# A Helical Minibinder Against BgtE-40011

BgtE-40011 is a protein of *Blumeria graminis*, the powdery mildew fungus of cereals. The sequence used here may represent just one domain of it.

Target sequence: MISRLSSLSIFLGLFISESAARYVCPSTKAFSDYMVGSRADEIYALGERLDSQRGGQSEYGGIKFIGSKDSGYFAFEGSFDPQEKSKIYRVQVVYSTKKTYLIEITHFRGGKTTNTCDGP

Starting binder, 92 residues: LEEFEKKSEELEREYEREFKKYEKKVEENGGGDDELFQKMLELQERFHEFYLHVRYAADASGGASASMRALLRRMKRVNRKMVERAQRYAEQ

Predicted structure:
């Protein structure tokens, strides 16, 4: 009885830990909603503030401004540092919906590739 | 939707043409052509950027139709293929 409850608790702990990952990238790296979402909130706040200061520049203050309010989409993109050395990560946040995308960039000698991670 | 599908197919066809040139050079020379490889990477980035634009359009309209979701799934698979090919040849 007690040993079966202990085994169930162990399995539930593993299940809960795995289900906490909301972003899964093509490299199989996974990140929690909290990690990506926290950075997305920072990027959104910074993007809103800097939009009026950038003078129309598409990159300003560490934020890349994608599209325009007039084009039907507008997004802020910034860095995300998960301490992964072989890859670079970027977070994009759509202005109107706050929808968040995690982008994985793989560098190799002479180039790079880009891909969107699976997310919520 | 039809406009997004047409452009997606055009970008994929352009990529496939350049990839075939690269593949032929590898076969002929025993090694790749750096300019063609860079062109392949450029086309992959352009395809991924277009995928994000379609994604944004779907989000802005309050959600994706079944046809739009199917297009997005297909584009994601195509982009993954491009990335996997680039990684394969970069490791050789």
């Amino acid at each position: 009885m007690i040993s079966r409850l202990s085994s169930l608790s162990i399995f539930l702990g593993l299940f809960i830990s795995e289900s906490a990952a909301r972003y899964v990238c093509p490299s199989t790296k996974a990140f929690s909603d909290y990690m990506v979402g926290s950075r997305a909130d920072e990027i959104y706040a910074l993007g809103e503030r800097l939009d009026s200061q950038r003078g129309g520049q598409s990159e300003y203050g560490g934020i890349k401004f994608i599209g325009s309010k007039d084009s039907g989409y507008f997004a802020f993109e910034g860095s995300f540092d998960p301490q992964e050395k072989s890859k670079i990560y970027r977070v994009q946040v759509v202005y109107s919906t706050k929808k968040t995308y995690l982008i994985e960039i793989t560098h190799f000698r002479g180039g790079k590739t880009t891909n969107t991670c699976d997310g919520p | 939707l039809e406009e997004f599908e047409k452009k997606s197919e055009e970008l994929e066809r352009e990529y496939e043409r350049e990839f075939k040139k690269y593949e032929k050079k590898v076969e002929e020379n025993g090694g790749g052509d750096d300019e063609l490889f860079q062109k392949m990477l450029e086309l992959q980035e352009r395809f991924h950027e277009f995928y994000l634009h379609v994604r944004y359009a779907a989000d802005a309209s309050g959600g994706a139709s079944a046809s739009m979701r199917a297009l997005l799934r297909r584009m994601k698979r195509v982009n993954r293929k491009m990335v996997e090919r680039a990684q394969r040849y970069a490791e050789q």

The site is a surface of strands and adjoining loops. It includes the target's Tyr73, Val94, Tyr101 and Ile103, and a stretch running from Phe108 through Thr114 and Thr116 to Asp118. The binder meets it with its second and third helices.

All structures are computed, and every gain, loss or preservation of binding is a calculated judgment rather than a measurement. Each step mutates the working design, the best so far, and is compared with it.

## 1. Gln38Asn/Tyr56Leu

In the binder's second helix, Gln38 hydrogen-bonds to the backbone of target Gly110. Tyr56 lies against the target's Tyr73, Ala75, Val94 and Tyr101 and hydrogen-bonds to its Gln92. With both mutations, predicted affinity stays about where it was, and the working design is unchanged.

Asn38 only grazes Gly110, and Leu56 keeps just Tyr101. Binder His53 loses its packing with Tyr73, but binder Tyr51 and Leu52 settle against target Thr116 and Ile103, which may compensate.

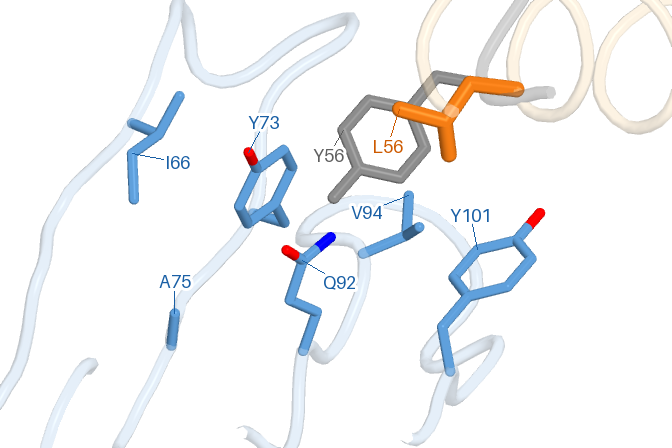
Tyr56Leu near target Tyr73, Val94 and Tyr101, with the old side chain gray, the new one orange and target residues blue. Only one of the repeated predictions is pictured each time, with dashes for its possible hydrogen bonds; only those that persist from model to model count as bonds in the text.

## 2. Gln44Phe/Ala86Val

Binder Gln44 rests on target Thr113 and hydrogen-bonds to the Thr114 backbone. Ala86, in the third helix, brushes target Phe108 and Thr113. The computed outcome is a large loss, and the pair is dropped.

The variant has no reliable binding geometry. Phenylalanine cannot reproduce the amide's hydrogen bond, and both mutations add bulk near Thr113, so either could be responsible.

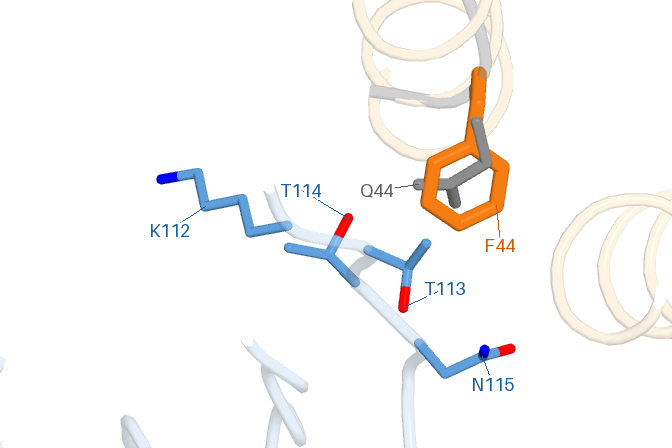
Gln44Phe beside target Thr113 and Thr114.

## 3. Gln38Lys/Glu45Asp

Binder Gln38 bonds to the target's Gly110 backbone, while Glu45 forms a salt bridge with target Lys112. After mutation the modelled complex seems more loosely bound, and neither change is kept.

Asp45 retains the bridge, but Lys38 hardly reaches Gly110. Because asparagine also gave up that bond without a net penalty, the added positive charge or the shorter acid may matter more.

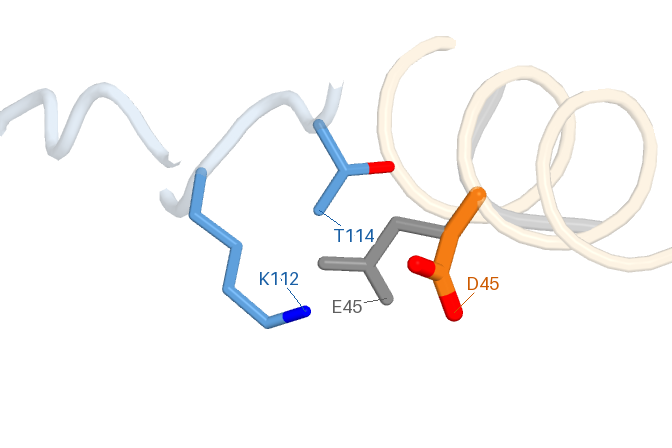
Glu45Asp with target Lys112 and Thr114.

## 4. Leu41Val/Tyr51Gln

Binder Leu41 sits against target Phe108 and Gly111, and Tyr51 has marginal contact with target Thr116. With these mutations in place, the binder is expected to bind worse, so the working design stands.

Its placement on the target becomes uncertain. Valine is shorter and less suited to a helix than leucine and may leave Phe108 poorly covered, though Gln51 could also contribute.

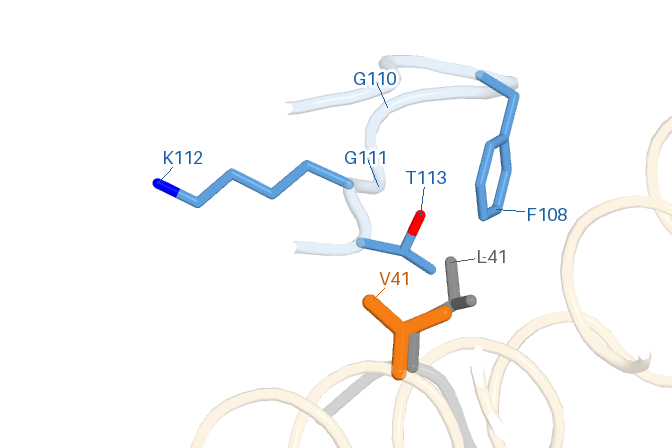
Leu41Val near target Phe108 and Gly111.

## 5. Leu52Val/Ala90Phe

Binder Leu52 skims the target's Gln92, Ile103 and Thr116, while Ala90 contacts target Phe108. Predicted affinity is essentially unchanged, and the pair is not adopted.

Val52 has no persistent contact, and Phe90 meets the same ring that alanine did. Binder His48 loses a hydrogen bond to target Thr114, while binder Arg55 gains one to Gln92 and Gln38 and Tyr51 add packing. These exchanges may cancel.

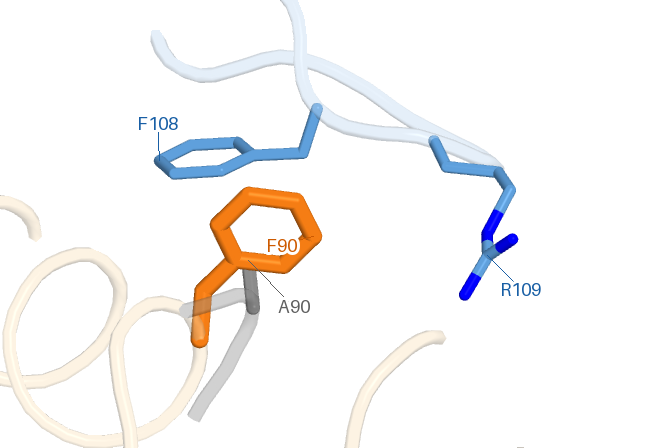
Ala90Phe beside target Phe108 and Arg109.

## 6. Val83Gln/Ala90Met

On the binder's third helix, Val83 contacts target Thr113 and Ala90 contacts target Phe108. Relative to the working design, the predicted result is a loss, and both are discarded.

Gln83 extends to target Asn115, Met90 reaches target Arg109, and binder Arg80 meets target Pro26. Broader contact does not explain a loss. One possibility is that the polar glutamine suits the Thr113 surface less well than compact valine.

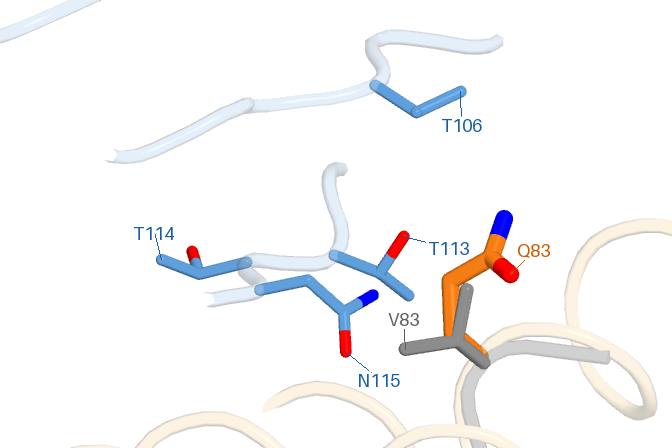
Val83Gln near target Thr113 and Asn115.

## 7. Glu45Gln/His48Tyr/Val83Arg/Gln87Glu

Binder His48 lies among the target's Ile103, Thr114 and Asn115 and hydrogen-bonds to Thr114 and Thr116, including the latter's backbone. Glu45 pairs with target Lys112, Val83 touches Thr113, and Gln87 touches Phe108. The computed complex seems far more loosely bound, and the set is rejected.

No dependable arrangement emerges. Tyrosine may be too large for the hydrogen-bonding niche at position 48, but the simultaneous mutations prevent firm attribution.

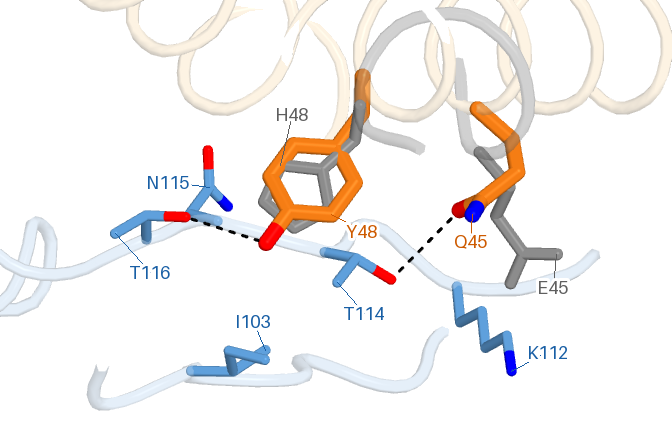
His48Tyr and Glu45Gln near target Lys112, Thr114 and Thr116.

## 8. Glu45Leu/Arg55His/Lys76Glu

Binder Glu45 and Lys76 form salt bridges with target Lys112 and Asp118, respectively, and Arg55 leans on target Tyr101. The mutant is expected to bind about equally well and does not replace the working design.

Leu45 spreads over the target's Lys112, Thr113 and Thr114, His55 touches and hydrogen-bonds to Tyr101, and Glu76 puts a negative charge near Asp118. Neither bridge appears indispensable, perhaps because the new contacts offset their removal.

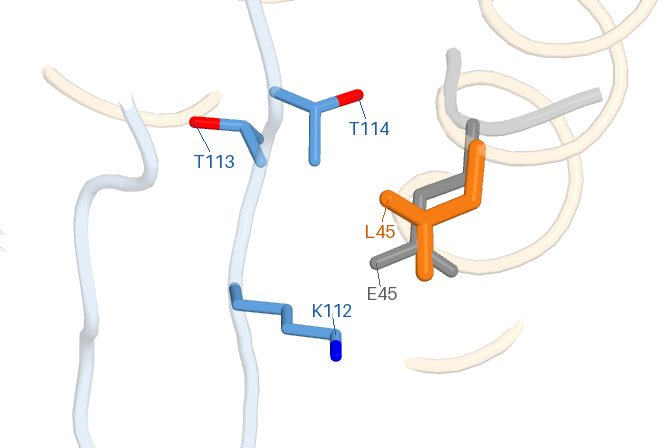
Glu45Leu alongside target Lys112, Thr113 and Thr114.

## 9. Glu45Asp/Val83Pro

Binder Glu45 pairs with target Lys112, and Val83 covers target Thr113. With this combination, predicted affinity falls sharply, and the working design is retained.

The binder cannot be placed with confidence. Proline lacks the backbone NH that a helix needs and probably distorts the third helix, although Asp45 also featured in the milder loss of step 3.

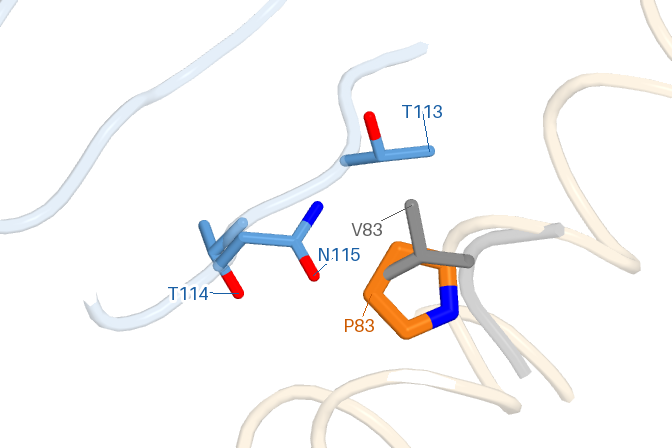
Val83Pro near target Thr113, Thr114 and Asn115.

## 10. His53Gln/Arg55Lys

In the binder's second helix, His53 touches and hydrogen-bonds to target Tyr73, while Arg55 rests on target Tyr101. The computed outcome is a gain, and this variant becomes the working design.

Gln53 makes no lasting target contact, and Lys55 stays on Tyr101. Binder Tyr51 and Leu52 now engage target Thr116 and Ile103. The helix may seat better, but similar contacts appeared in step 1 without benefit, so they explain the gain only partly.

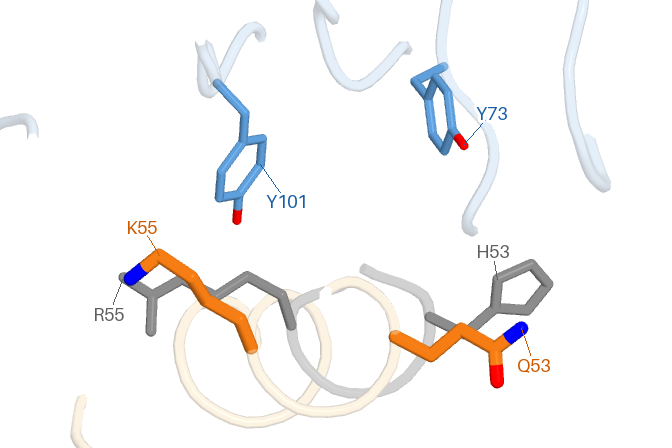
Arg55Lys and His53Gln with target Tyr73 and Tyr101.

## 11. Leu41Lys/Tyr56Phe

Binder Leu41 covers target Phe108 and Gly111. Tyr56 now contacts the target's Ser71 and Val94 and hydrogen-bonds to its Asp70 backbone. The modelled complex seems much more loosely bound, and the pair is set aside.

No trustworthy geometry results. Since leucine was tolerated at position 56 without a hydroxyl, the likelier cause is a charged lysine on the nonpolar Phe108 patch.

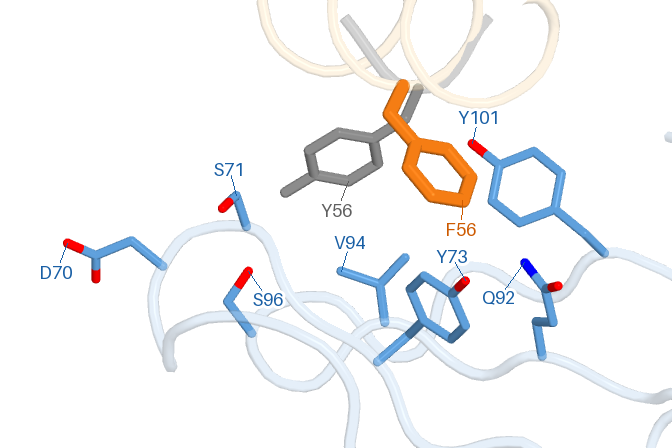
Tyr56Phe among target Asp70, Ser71, Val94 and Tyr101.

## 12. Gln44Ala/His48Ser/Leu52Ile

Binder Gln44 and His48 supply hydrogen bonds to the target strand carrying Thr114 and Thr116, while Leu52 contacts target Ile103 and Thr116. The variant is expected to bind far worse and is not carried forward.

Its position on the target is unresolved. Alanine cannot make the glutamine's bond and serine may be too short to replace histidine, so two neighboring attachments are probably weakened together.

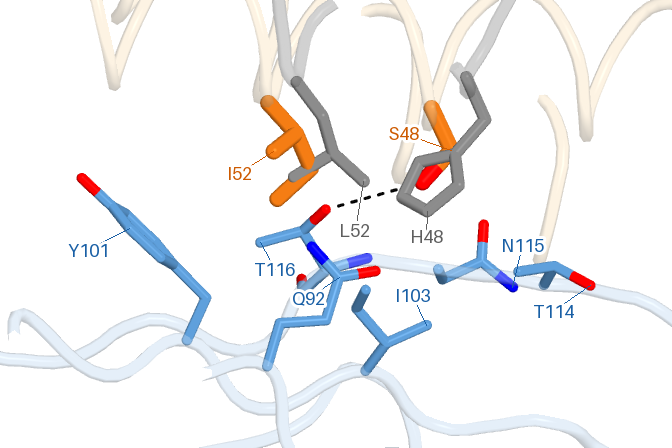
His48Ser and Leu52Ile near target Ile103, Thr114 and Thr116.

## 13. Leu41Arg/Leu52Met/Lys76Tyr

Binder Leu41 meets target Phe108 and Gly111, Leu52 meets Ile103 and Thr116, and Lys76 pairs with Asp118. Predicted affinity drops steeply, leaving the working design as it was.

The model finds no convincing fit. Losing the Asp118 bridge was tolerated in step 8, whereas every replacement of Leu41 has accompanied a loss. This points toward the arginine without isolating it.

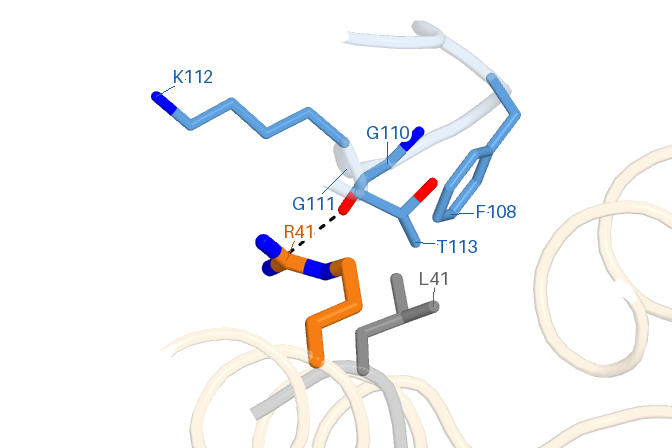
Leu41Arg near target Phe108 and Gly111.

## 14. Phe19Lys/Gly31Glu/His48Asn/Ala64Gly

Binder Phe19, in the first helix, and the loop residues Gly31 and Ala64 make no sustained target contact. His48 touches the target's Ile103, Thr114 and Asn115 and hydrogen-bonds to Thr114 and Thr116. The predicted outcome is a gain, and all four mutations enter the working design.

Asn48 keeps the Thr116 bonds and lies against Thr114 and Asn115, while binder Asn79 loses its bond to the Thr114 backbone. A compact amide may fit this strand more comfortably. The other three positions remain off the interface but could act through the binder's fold.

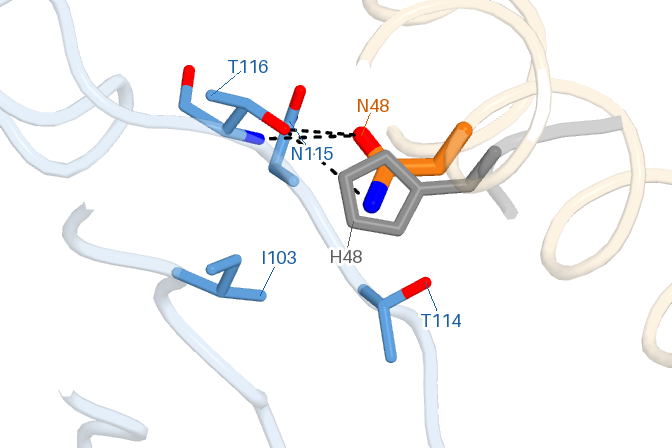
His48Asn beside target Thr114, Asn115 and Thr116.

## 15. Glu45Met/Asn48Asp/Tyr56Trp

Binder Glu45 now only grazes target Thr114. Asn48 bonds to target Thr116, and Tyr56 rests on target Val94 and Tyr101. The computed complex seems more tightly bound, and this becomes the working design.

Met45 lies along target Lys112 and Thr114. Asp48 hydrogen-bonds to both Thr114 and Thr116, including the Thr116 backbone, and Trp56 spans target Tyr73, Val94 and Tyr101. Binder Leu52 releases Thr116. A carboxylate accepts bonds well from hydroxyls and backbone NH groups, while methionine and tryptophan add nonpolar coverage, so any of them may contribute.

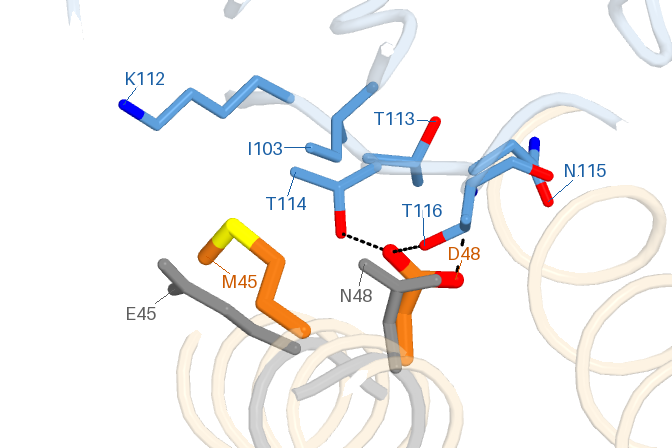
Asn48Asp and Glu45Met with target Lys112, Thr114 and Thr116.

## 16. Leu52Ala/Asp59Glu

Binder Leu52 now contacts target Tyr101 and Ile103. Asp59 lies against target Lys99 and hydrogen-bonds to Tyr101. The mutant is expected to bind much worse, and neither change survives.

Its binding mode is poorly defined. Alanine may leave a gap over Ile103, although valine was tolerated earlier, and glutamate's extra methylene may misplace the bond to Tyr101.

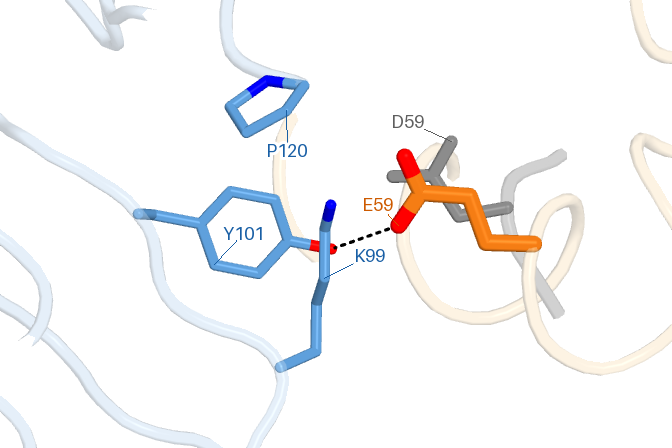
Asp59Glu near target Lys99 and Tyr101.

## 17. Asp48Ile/Val83Ala/Ala86Leu/Ala90Val

Binder Asp48 bonds to target Thr114 and Thr116, while Val83, Ala86 and Ala90 face target Thr113 and Phe108, Ala86 only lightly. Predicted affinity falls a long way, and the working design holds.

No clear docking arrangement remains. Isoleucine cannot make the aspartate's hydrogen bonds, and reshaping the third helix's surface may add to the cost.

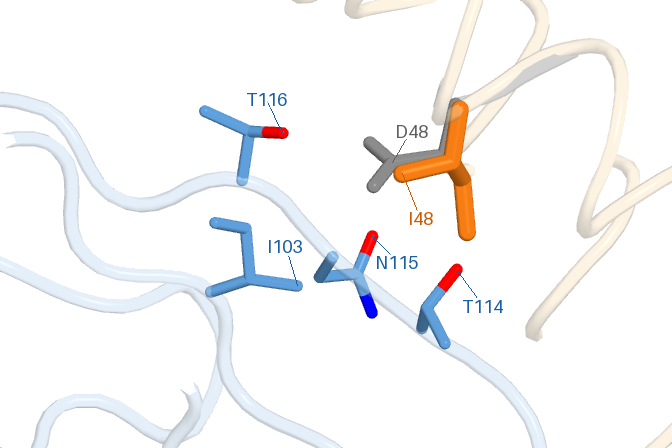
Asp48Ile laid onto the earlier design's pose, near target Thr114 and Thr116.

## 18. Gln38Arg/Asp48Thr

Binder Gln38 bonds to the target's Gly110 backbone, and Asp48 to its Thr114 and Thr116. Against the working design, the computed result is a large loss, so both are dropped.

Arg38 scarcely meets Gly110. Thr48 touches Thr114 and Asn115 and bonds to the Thr114 backbone, but loses Thr116, and binder Met45 loses its contacts with Lys112 and Thr114. Threonine may lack the reach for this site, while a positive residue at 38 again accompanies a loss.

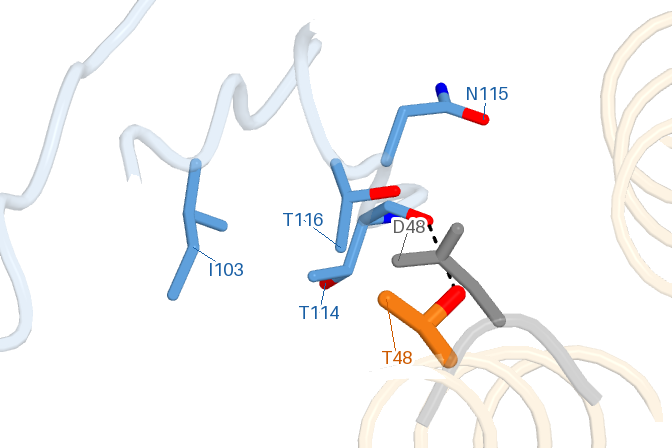
Asp48Thr beside target Thr114, Asn115 and Thr116.

## 19. Gln44Arg/Asp48Glu

Binder Gln44 contacts target Thr113 and bonds to the Thr114 backbone, one helical turn from Asp48 and its bonds to Thr114 and Thr116. The modelled complex seems far more loosely bound, and the pair is rejected.

The binder has no secure placement. Glutamate preserves the charge at 48, so the extra length there, or arginine's bulk and charge at 44, probably disturbs the close approach to the strand.

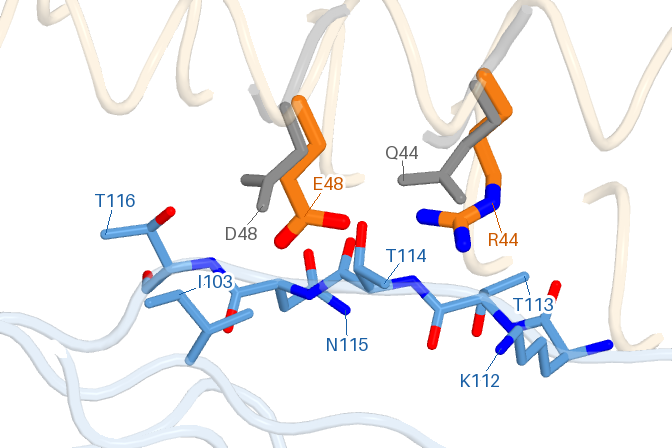
Asp48Glu and Gln44Arg laid onto the earlier design's pose, near target Thr113, Thr114 and Thr116.

## The resulting design

The best design is that of step 15. It differs from the start by Phe19Lys/Gly31Glu/Glu45Met/His48Asp/His53Gln/Arg55Lys/Tyr56Trp/Ala64Gly, has a confidently modelled interface, and is predicted to bind far better.

Final binder: LEEFEKKSEELEREYEREKKKYEKKVEENGEGDDELFQKMLELQMRFDEFYLQVKWAADASGGGSASMRALLRRMKRVNRKMVERAQRYAEQ

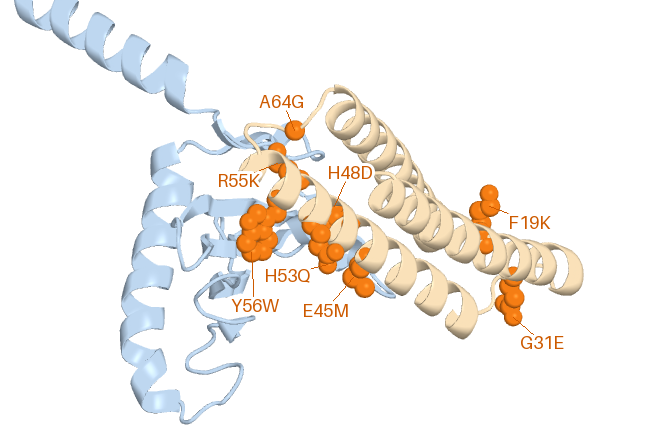
The whole final complex, with the target pale blue, the binder pale orange and side chains that differ from the start as orange spheres.

## What the target asks of a binder

Because mutations were tested in groups, these preferences are inferences. The predictions favor a polar center on the binder's second helix: Gln44 bonded to the target's Thr114 backbone, and aspartate or asparagine at 48 engaging target Thr116. Histidine also serves at 48, whereas tyrosine, serine, isoleucine, threonine and glutamate each accompany large predicted losses.

Nonpolar contacts flank this center. On one side, binder Phe37, Leu41 and Ala90 surround target Phe108, Val83 covers Thr113, and Met45 lies along Lys112. On the other, binder Leu52, Lys55 and Trp56 cover the patch formed by target Tyr73, Val94, Tyr101 and Ile103. At the edges, binder Gln38, Asp59, Lys76 and Asn79 make polar contacts with target Gly110, Tyr101, Asp118 and Asn115, respectively, although the salt bridge from Lys76 appears negotiable.

The predictions disfavor positive charge at binder position 38, a shorter or charged residue at 41, replacement of Gln44, and polar residues or proline at 83. Above all, they favor side chains whose length and hydrogen-bonding geometry match the target's threonine-rich strand.